The target was a carrier domain-containing protein from the Terrabacteria group, possibly a single domain of it: MTTINEDVFKIVAQVAKKKSEDLNLETRLAEDLMLKSMSKIELAALLENKFNITISNFEIRLPKNIKEIIELVQSKIK

The starting binder was a nanobody of 114 residues, numbered sequentially rather than by an antibody scheme: QVQLQESGGGLVQAGGSLRLSCAASGSVSSFDLMGWYRQAPGKQREFVAISFLDDISYAGSVKGRFTISRDNAKNTVYLQMNSLEPEDTAVYYCNVGSRTRNYWGQGTQVTVSA

Backbone model:
């Protein structure tokens, strides 16, 4: 059993090919992780599967850092 | 509403080939995104191949062995899997999406025996 935050960190780490322990809430997707469009599409798909939510290709481009990814996920669960 | 029909999975010996198909039907317009993901028992679902607009991307573990393609007239995406290895054993899921909606298939089992 894991938290939303833990699951998001693991998924972002998987997509970015980083260790989850190297990430924090302020880690920026583009500037720190250098995630490109195809990686963000992958990120959305993995989050959708994990949380049983829908994240459009437009929506996944809006978050700038991991905190904002978590906020997006939380907004979809409610 | 959109329905996805996956087919082409099965049992194959290592070194063999399979071709997966995922046909979209129903209230279908063109899709910007078509892709394949897979999930082995006890593991997290992972990216295999994504086709988005004119760009195609593959997971490193399948690059050079797997090829994604699409037939827009039939709203169908394909995954050609060559040189299969036991580590490719998983349920394979089709994912398609538009600007506002994404859909997932039910999955098709691929089993690669040594």
């Amino acid at each position: 059993m894991t938290t939303i935050n833990e699951d998001v960190f693991k998924i972002v780490a998987q997509v970015a090919k980083k260790k989850s322990e190297d990430l924090n809430l302020e880690t920026r997707l583009a500037e720190d992780l250098m995630l490109k469009s195809m990686s963000k599409i992958e990120l959305a798909a993995l989050l959708e599967n994990k949380f049983n939510i829908t994240i459009s290709n437009f929506e996944i481009r809006l978050p700038k850092n991991i905190k904002e990814i978590i906020e997006l996920v939380q907004s979809k669960i409610k | 509403q959109v329905q996805l029909q996956e087919s082409g999975g099965g049992l194959v010996q290592a070194g063999g080939s399979l071709r997966l198909s995922c046909a979209a039907s129903g209230s279908v317009s063109s899709f910007d995104l078509m892709g394949w993901y897979r999930q082995a028992p006890g593991k997290q679902r992972e990216f295999v191949a994504i086709s988005f607009l004119d760009d195609i991307s593959y997971a490193g573990s399948v690059k050079g062995r797997f090829t994604i393609s699409r037939d827009n007239a039939k709203n169908t995406v394909y995954l050609q899997m060559n040189s299969l290895e036991p580590e490719d054993t998983a349920v394979y899921y089709c994912n398609v999406g538009s600007r506002t909606r994404n859909y997932w298939g039910q999955g098709t089992q691929v089993t690669v025996s040594a």

The site was largely helical. The binder's CDR2 gathered around the target's hydrophobic Met38 and Ile41, with Leu33 of CDR1 also against Ile41. Framework residues Tyr37, Phe47 and Trp104 covered the target's Glu42, Ala45 and Leu46, while Trp104 and CDR3's Asn102 hydrogen-bonded to the target's Glu48. Every structure and outcome described here was computed, not measured.

The first step changed the binder's leucine 33 to phenylalanine and serine 57 to aspartate. The predicted effect was positive, and both changes were kept. Phe33 still lay against the target's Ile41, and Asp57, in CDR2, against its Met38. Elsewhere, the binder's Phe52 reached target Ser37 and its Arg99 formed a backbone hydrogen bond with target Phe58, while its Ile50 left target Glu42. The larger ring may have adjusted how the loops sat, but neither change was tested alone.

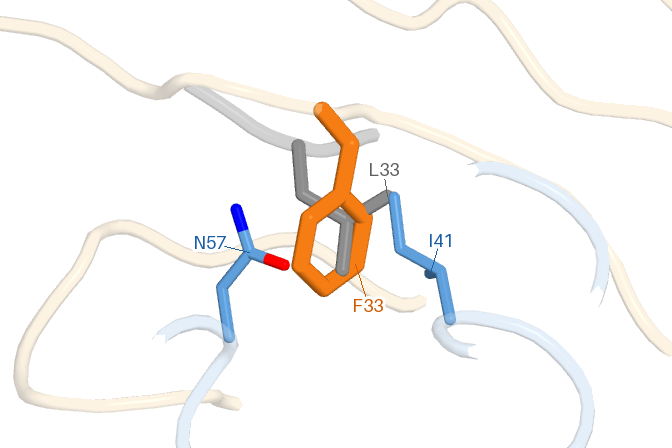
Leucine 33 to phenylalanine near target Ile41 and Asn57, with the old side chain gray, the new one orange and target residues blue. Each close-up shows one of several predicted models, with close polar atoms joined by dashes; the description keeps to bonds found in a majority of the models.

Next came isoleucine 56 to lysine in CDR2 and serine 98 to glycine in CDR3. This variant ranked better and became the best design so far. Before and after, position 56 only grazed the target's Met38, and position 98 its Asn57, so the contacts did not explain the gain.

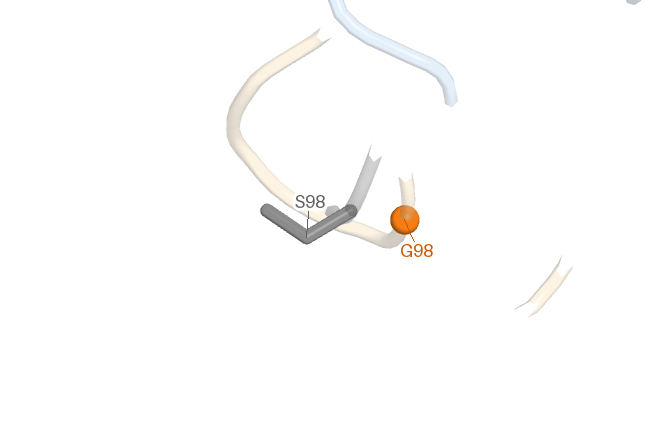
Serine 98 to glycine, with no target residue near enough to draw.

Changing aspartate 57 to glycine and asparagine 95 to glutamate was predicted to impair binding severely, and the pair was dropped. No reliable binding pose emerged. Glycine removed a side chain that had rested on target Met38. Asn95, in CDR3, had sat near the target's Ala45 and Glu48, where a second acid might have been repelled.

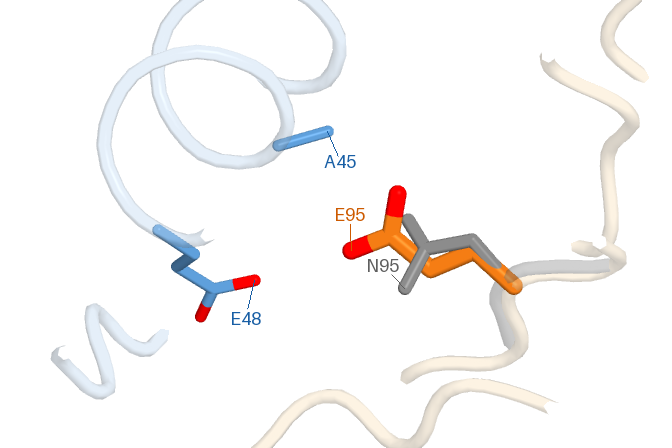
Asparagine 95 to glutamate, overlaid on the earlier pose beside target Ala45 and Glu48.

The following step took phenylalanine 52 to tyrosine in CDR2 and threonine 100 to tyrosine in CDR3. It was predicted to improve binding and was carried forward. Tyr52 covered the target's Ser37, Met38 and Ile41 as phenylalanine had, and position 100 still only brushed target Ser56. Tyrosine preserved the ring at 52 while adding a polar tip, but no new contact accounted for the improvement.

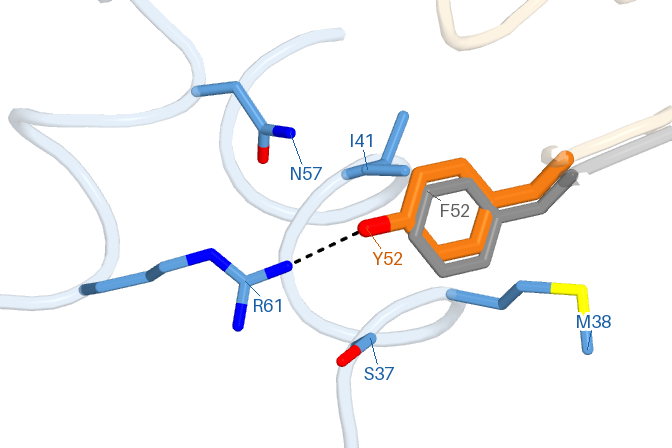
Phenylalanine 52 to tyrosine among target Ser37, Met38, Ile41 and Arg61.

With tyrosine 52 changed to arginine and asparagine 102 to aspartate, the design ranked far worse and was set aside. It could not be placed confidently on the target. Arginine put a flexible, charged chain where a ring had covered hydrophobic surface. Asn102 had hydrogen-bonded to target Glu48 and the backbone of target Ile55, and aspartate both lacks the amide's donor group and shares the glutamate's charge.

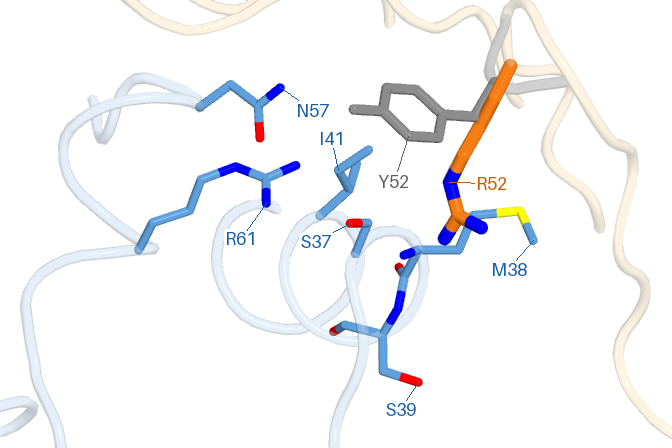
Tyrosine 52 to arginine, overlaid on the earlier pose near target Met38, Ile41 and Arg61.

Tyrosine 52 to proline was then paired with asparagine 102 to aspartate. The predicted effect was strongly negative, and neither was kept. The complex again had no dependable arrangement. Proline removed the aromatic face and may have distorted CDR2, although the recurring aspartate could have explained both this loss and the previous one.

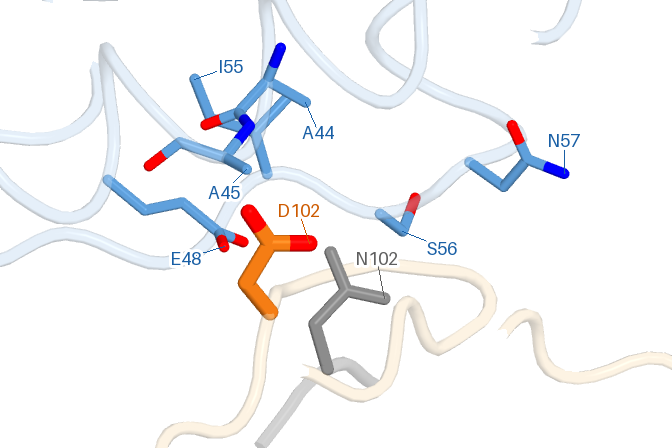
Asparagine 102 to aspartate, overlaid on the earlier pose near target Ala45, Glu48 and Ile55.

Another step combined phenylalanine 33 to histidine with asparagine 102 to aspartate. It ranked far worse and was discarded. This time the pose became uncertain with Tyr52 intact, which added to the suspicion about an acid at 102. Histidine, however, was also a more polar partner for the target's Ile41.

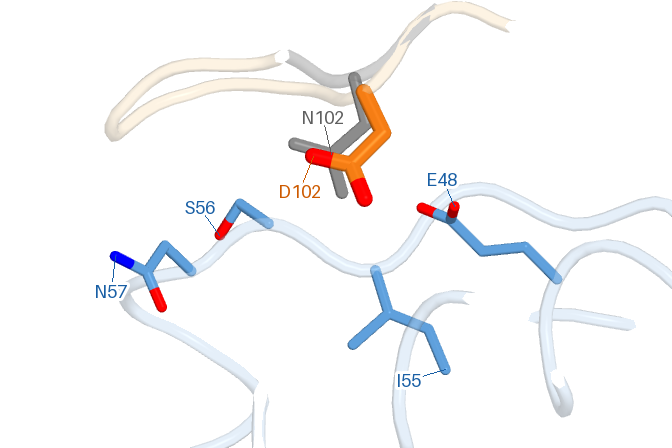
Asparagine 102 to aspartate, overlaid on the earlier pose beside target Glu48, Ile55, Ser56 and Asn57.

Aspartate 32 to glutamate in CDR1, together with tyrosine 52 to leucine, was predicted to impair binding and was not retained. The longer Glu32 turned a glancing contact with target Asn57 into a hydrogen bond. Leu52 held on to the target's Met38 and Ile41 but lost Ser37. The ring's broader coverage may have been worth more than the added bond.

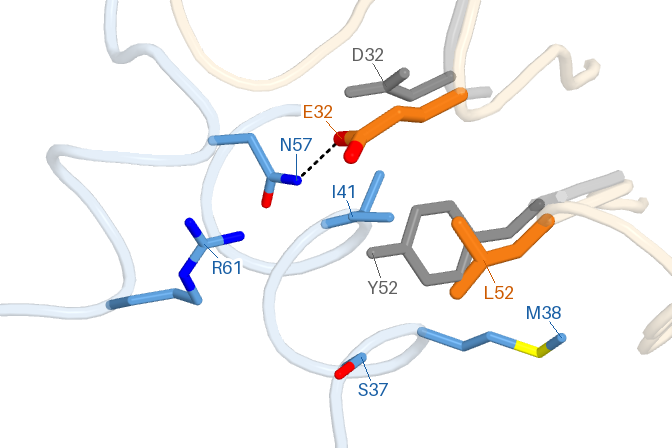
Tyrosine 52 to leucine and aspartate 32 to glutamate, with target Ser37, Met38, Ile41 and Asn57.

For phenylalanine 33 to arginine with asparagine 95 to aspartate, the predicted effect was sharply negative, and the best design so far stood. No convincing pose was found. Either charge could have been responsible, since one replaced a hydrophobic contact with target Ile41 and the other brought an acid near target Glu48.

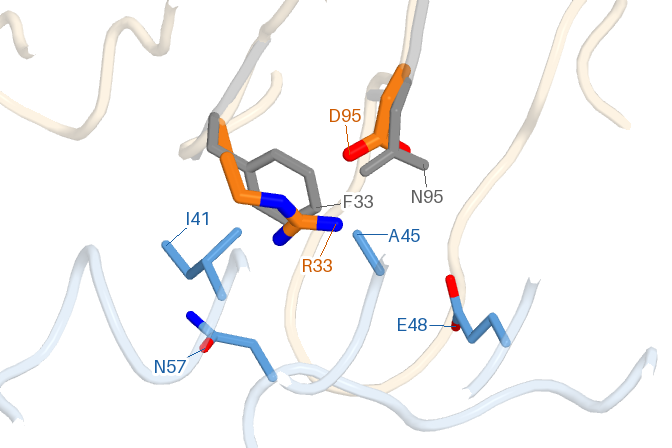
Phenylalanine 33 to arginine and asparagine 95 to aspartate, overlaid on the earlier pose with target Ile41, Ala45 and Glu48.

Within CDR2, tyrosine 52 to aspartate and aspartate 57 to leucine together ranked far worse and were rejected. The binder had no well-defined placement. Leucine might seem a natural neighbor for target Met38, but the short, charged Asp52 was probably a poor substitute for a ring over that same patch.

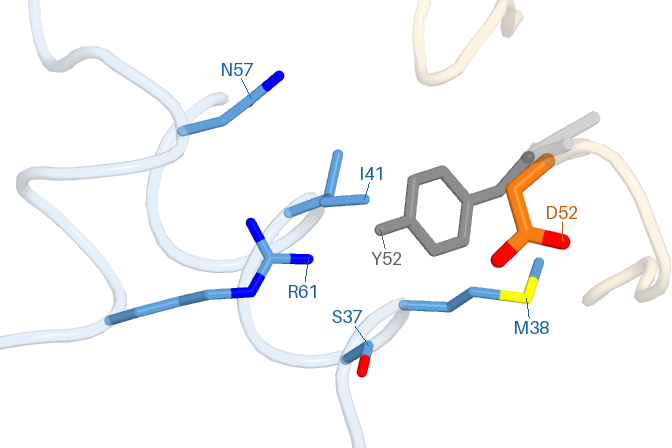
Tyrosine 52 to aspartate near target Ser37, Met38 and Ile41.

The next changes, aspartate 57 to lysine and asparagine 95 to glycine, were predicted to impair binding greatly and were left behind. Without a trustworthy pose, the cause could only be guessed. Lysine reversed the charge beside target Met38, and glycine may have loosened the base of CDR3.

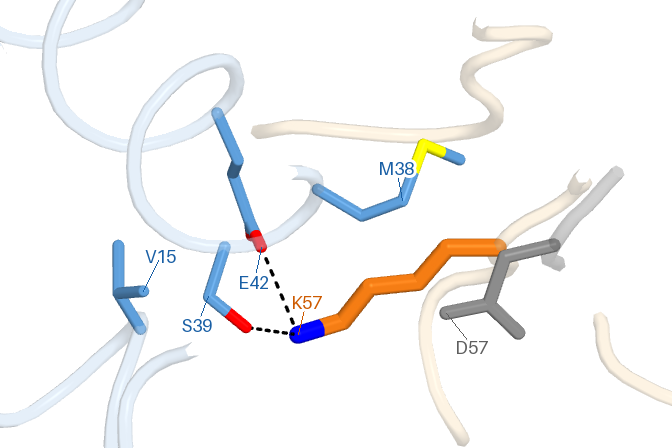
Aspartate 57 to lysine near target Val15, Met38, Ser39 and Glu42.

Returning phenylalanine 33 to leucine while changing tyrosine 100 to serine had a large negative predicted effect, so neither was adopted. The variant found no clear position on the target. Tyr100 had hardly touched target Ser56, making reduced bulk against target Ile41 the likelier cause, though leucine had made that contact in the starting design.

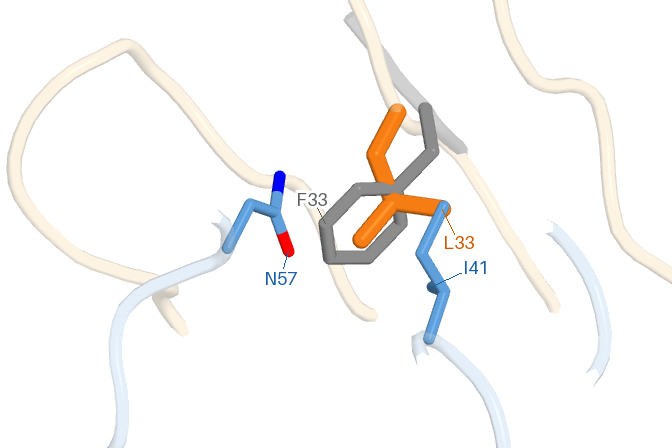
Phenylalanine 33 to leucine beside target Ile41 and Asn57.

Lysine 56 to tryptophan with tyrosine 100 to alanine ranked about the same, and the best design so far stayed in place. Both positions remained at the fringe, 56 by the target's Met38 and 100 by its Ser56. Such different side chains giving similar results suggested that neither position bore much of the interface.

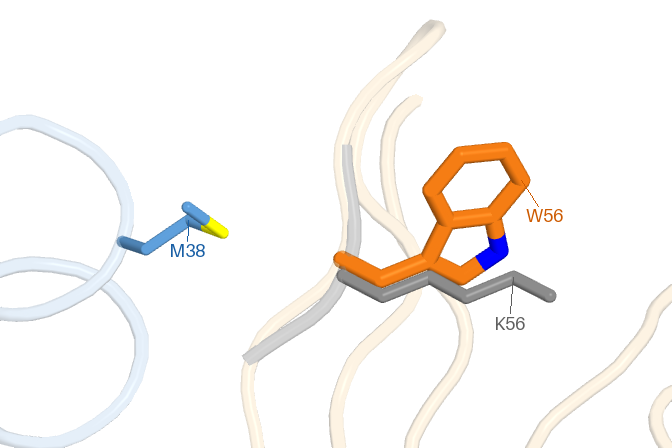
Lysine 56 to tryptophan beside target Met38.

Then came tyrosine 100 to aspartate and asparagine 102 to serine. The predicted effect was positive, making this the best design so far. Asp100 still skimmed target Ser56. Ser102 kept the hydrogen bond to target Glu48 but gave up the one to the backbone of Ile55. A small hydrogen-bond donor facing Glu48 therefore seemed sufficient, although the gain could not be assigned to either change.

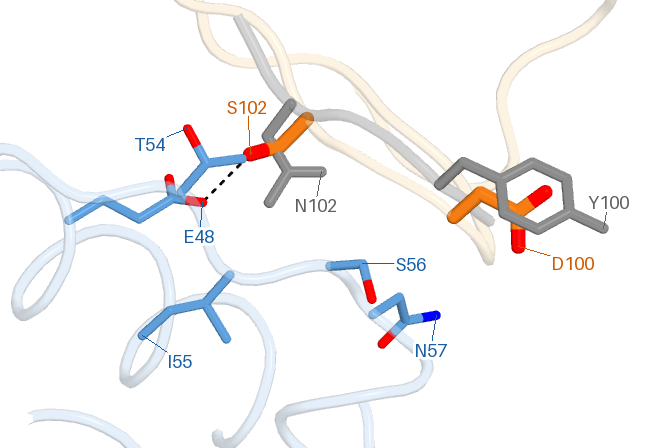
Asparagine 102 to serine and tyrosine 100 to aspartate, with target Glu48, Ile55 and Ser56.

A variant changing aspartate 32 to serine and aspartate 100 to phenylalanine ranked far worse and was abandoned. Ser32 lightly touched target Asn57, whereas Asp32 had lacked a steady contact, and position 100 stayed marginal at target Ser56. These contacts did not explain so large a drop, though the loss of two negative charges may have mattered.

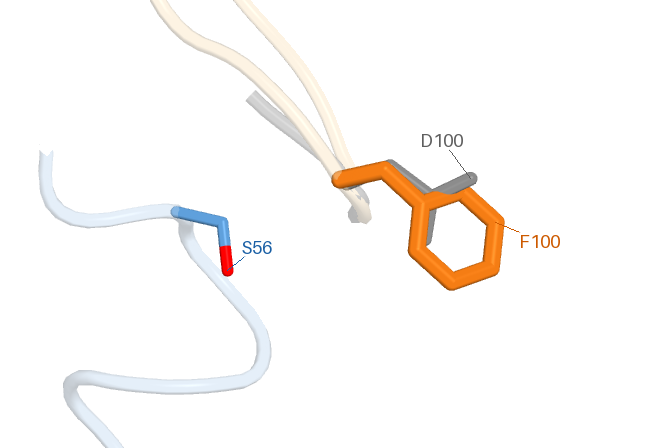
Aspartate 100 to phenylalanine beside target Ser56.

Aspartate 57 to serine with serine 102 to glycine was predicted to impair binding heavily, and was not kept. No reliable pose remained. Glycine had no hydroxyl to offer target Glu48, and serine undid the earlier change beside target Met38, so either could have contributed.

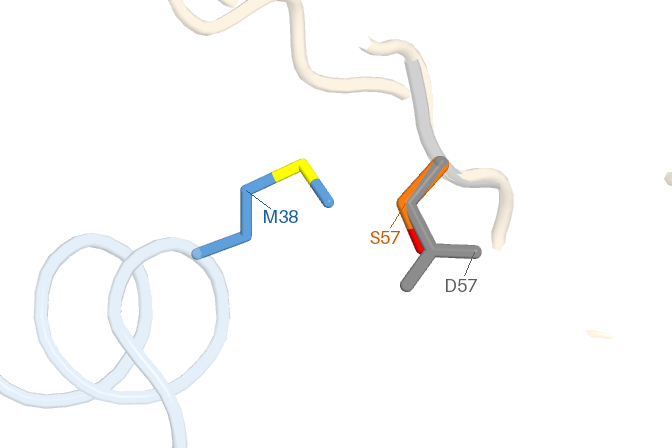
Aspartate 57 to serine, overlaid on the earlier pose beside target Met38.

Changing tyrosine 52 to glutamate and aspartate 57 to phenylalanine gave a strongly negative predicted effect, and both were discarded. The binder's placement was again uncertain. In the best design so far, Tyr52 now hydrogen-bonded to target Arg61 as well as covering Ser37, Met38 and Ile41. Glutamate could in principle pair with that arginine but probably could not replace the ring, and phenylalanine may have crowded Met38.

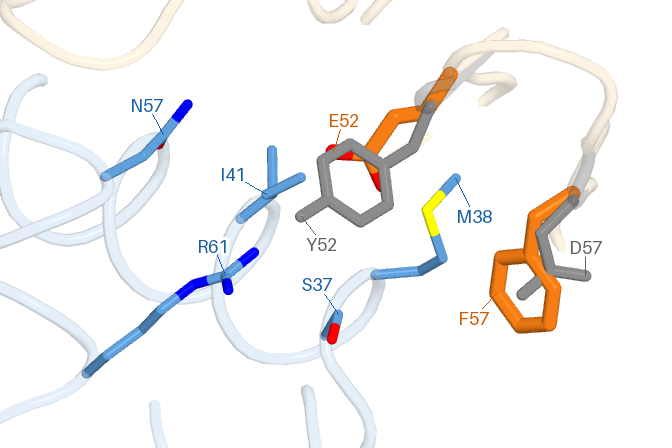
Tyrosine 52 to glutamate and aspartate 57 to phenylalanine, with target Ser37, Met38, Ile41 and Arg61.

The best design overall differed from the start by Phe33, Tyr52, Lys56, Asp57, Gly98, Asp100 and Ser102. It ranked far better than the starting nanobody, and its interface was predicted with moderate confidence.

Its sequence was: QVQLQESGGGLVQAGGSLRLSCAASGSVSSFDFMGWYRQAPGKQREFVAISYLDDKDYAGSVKGRFTISRDNAKNTVYLQMNSLEPEDTAVYYCNVGGRDRSYWGQGTQVTVSA

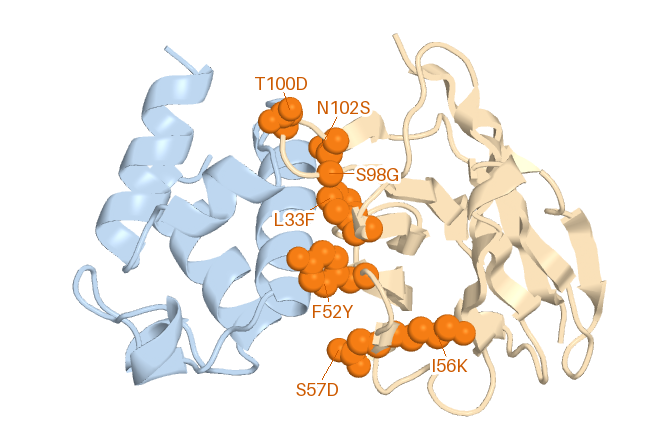
The whole final complex, with the target pale blue, the binder pale orange and the changed side chains as orange spheres.

For this target, the predictions favored aromatic rings at binder positions 33 and 52 over the target's Met38 and Ile41 patch, aspartate at 57 beside Met38, and a small neutral donor such as serine at 102 facing the target's Glu48. Unchanged binder residues carried the rest: Ile50 and Asp55 on the same hydrophobic patch, Tyr37, Arg45, Phe47 and Trp104 along the target helix from Glu42 to Asn49, and Arg99 bonding through its backbone to target Ser56 and Phe58. Binder positions 56 and 100 made little contact and seemed more permissive, though not every variant there fared well.

The predictions disfavored designs that lost the phenylalanine at 33 or the ring at 52, replaced Asp32, Asp57 or Asn95, or put aspartate or glycine at 102. Because changes always came in pairs, each preference remained an inference. Together they favored keeping the target's hydrophobic patch covered by rings and offering its Glu48 a hydrogen-bond donor instead of another acid.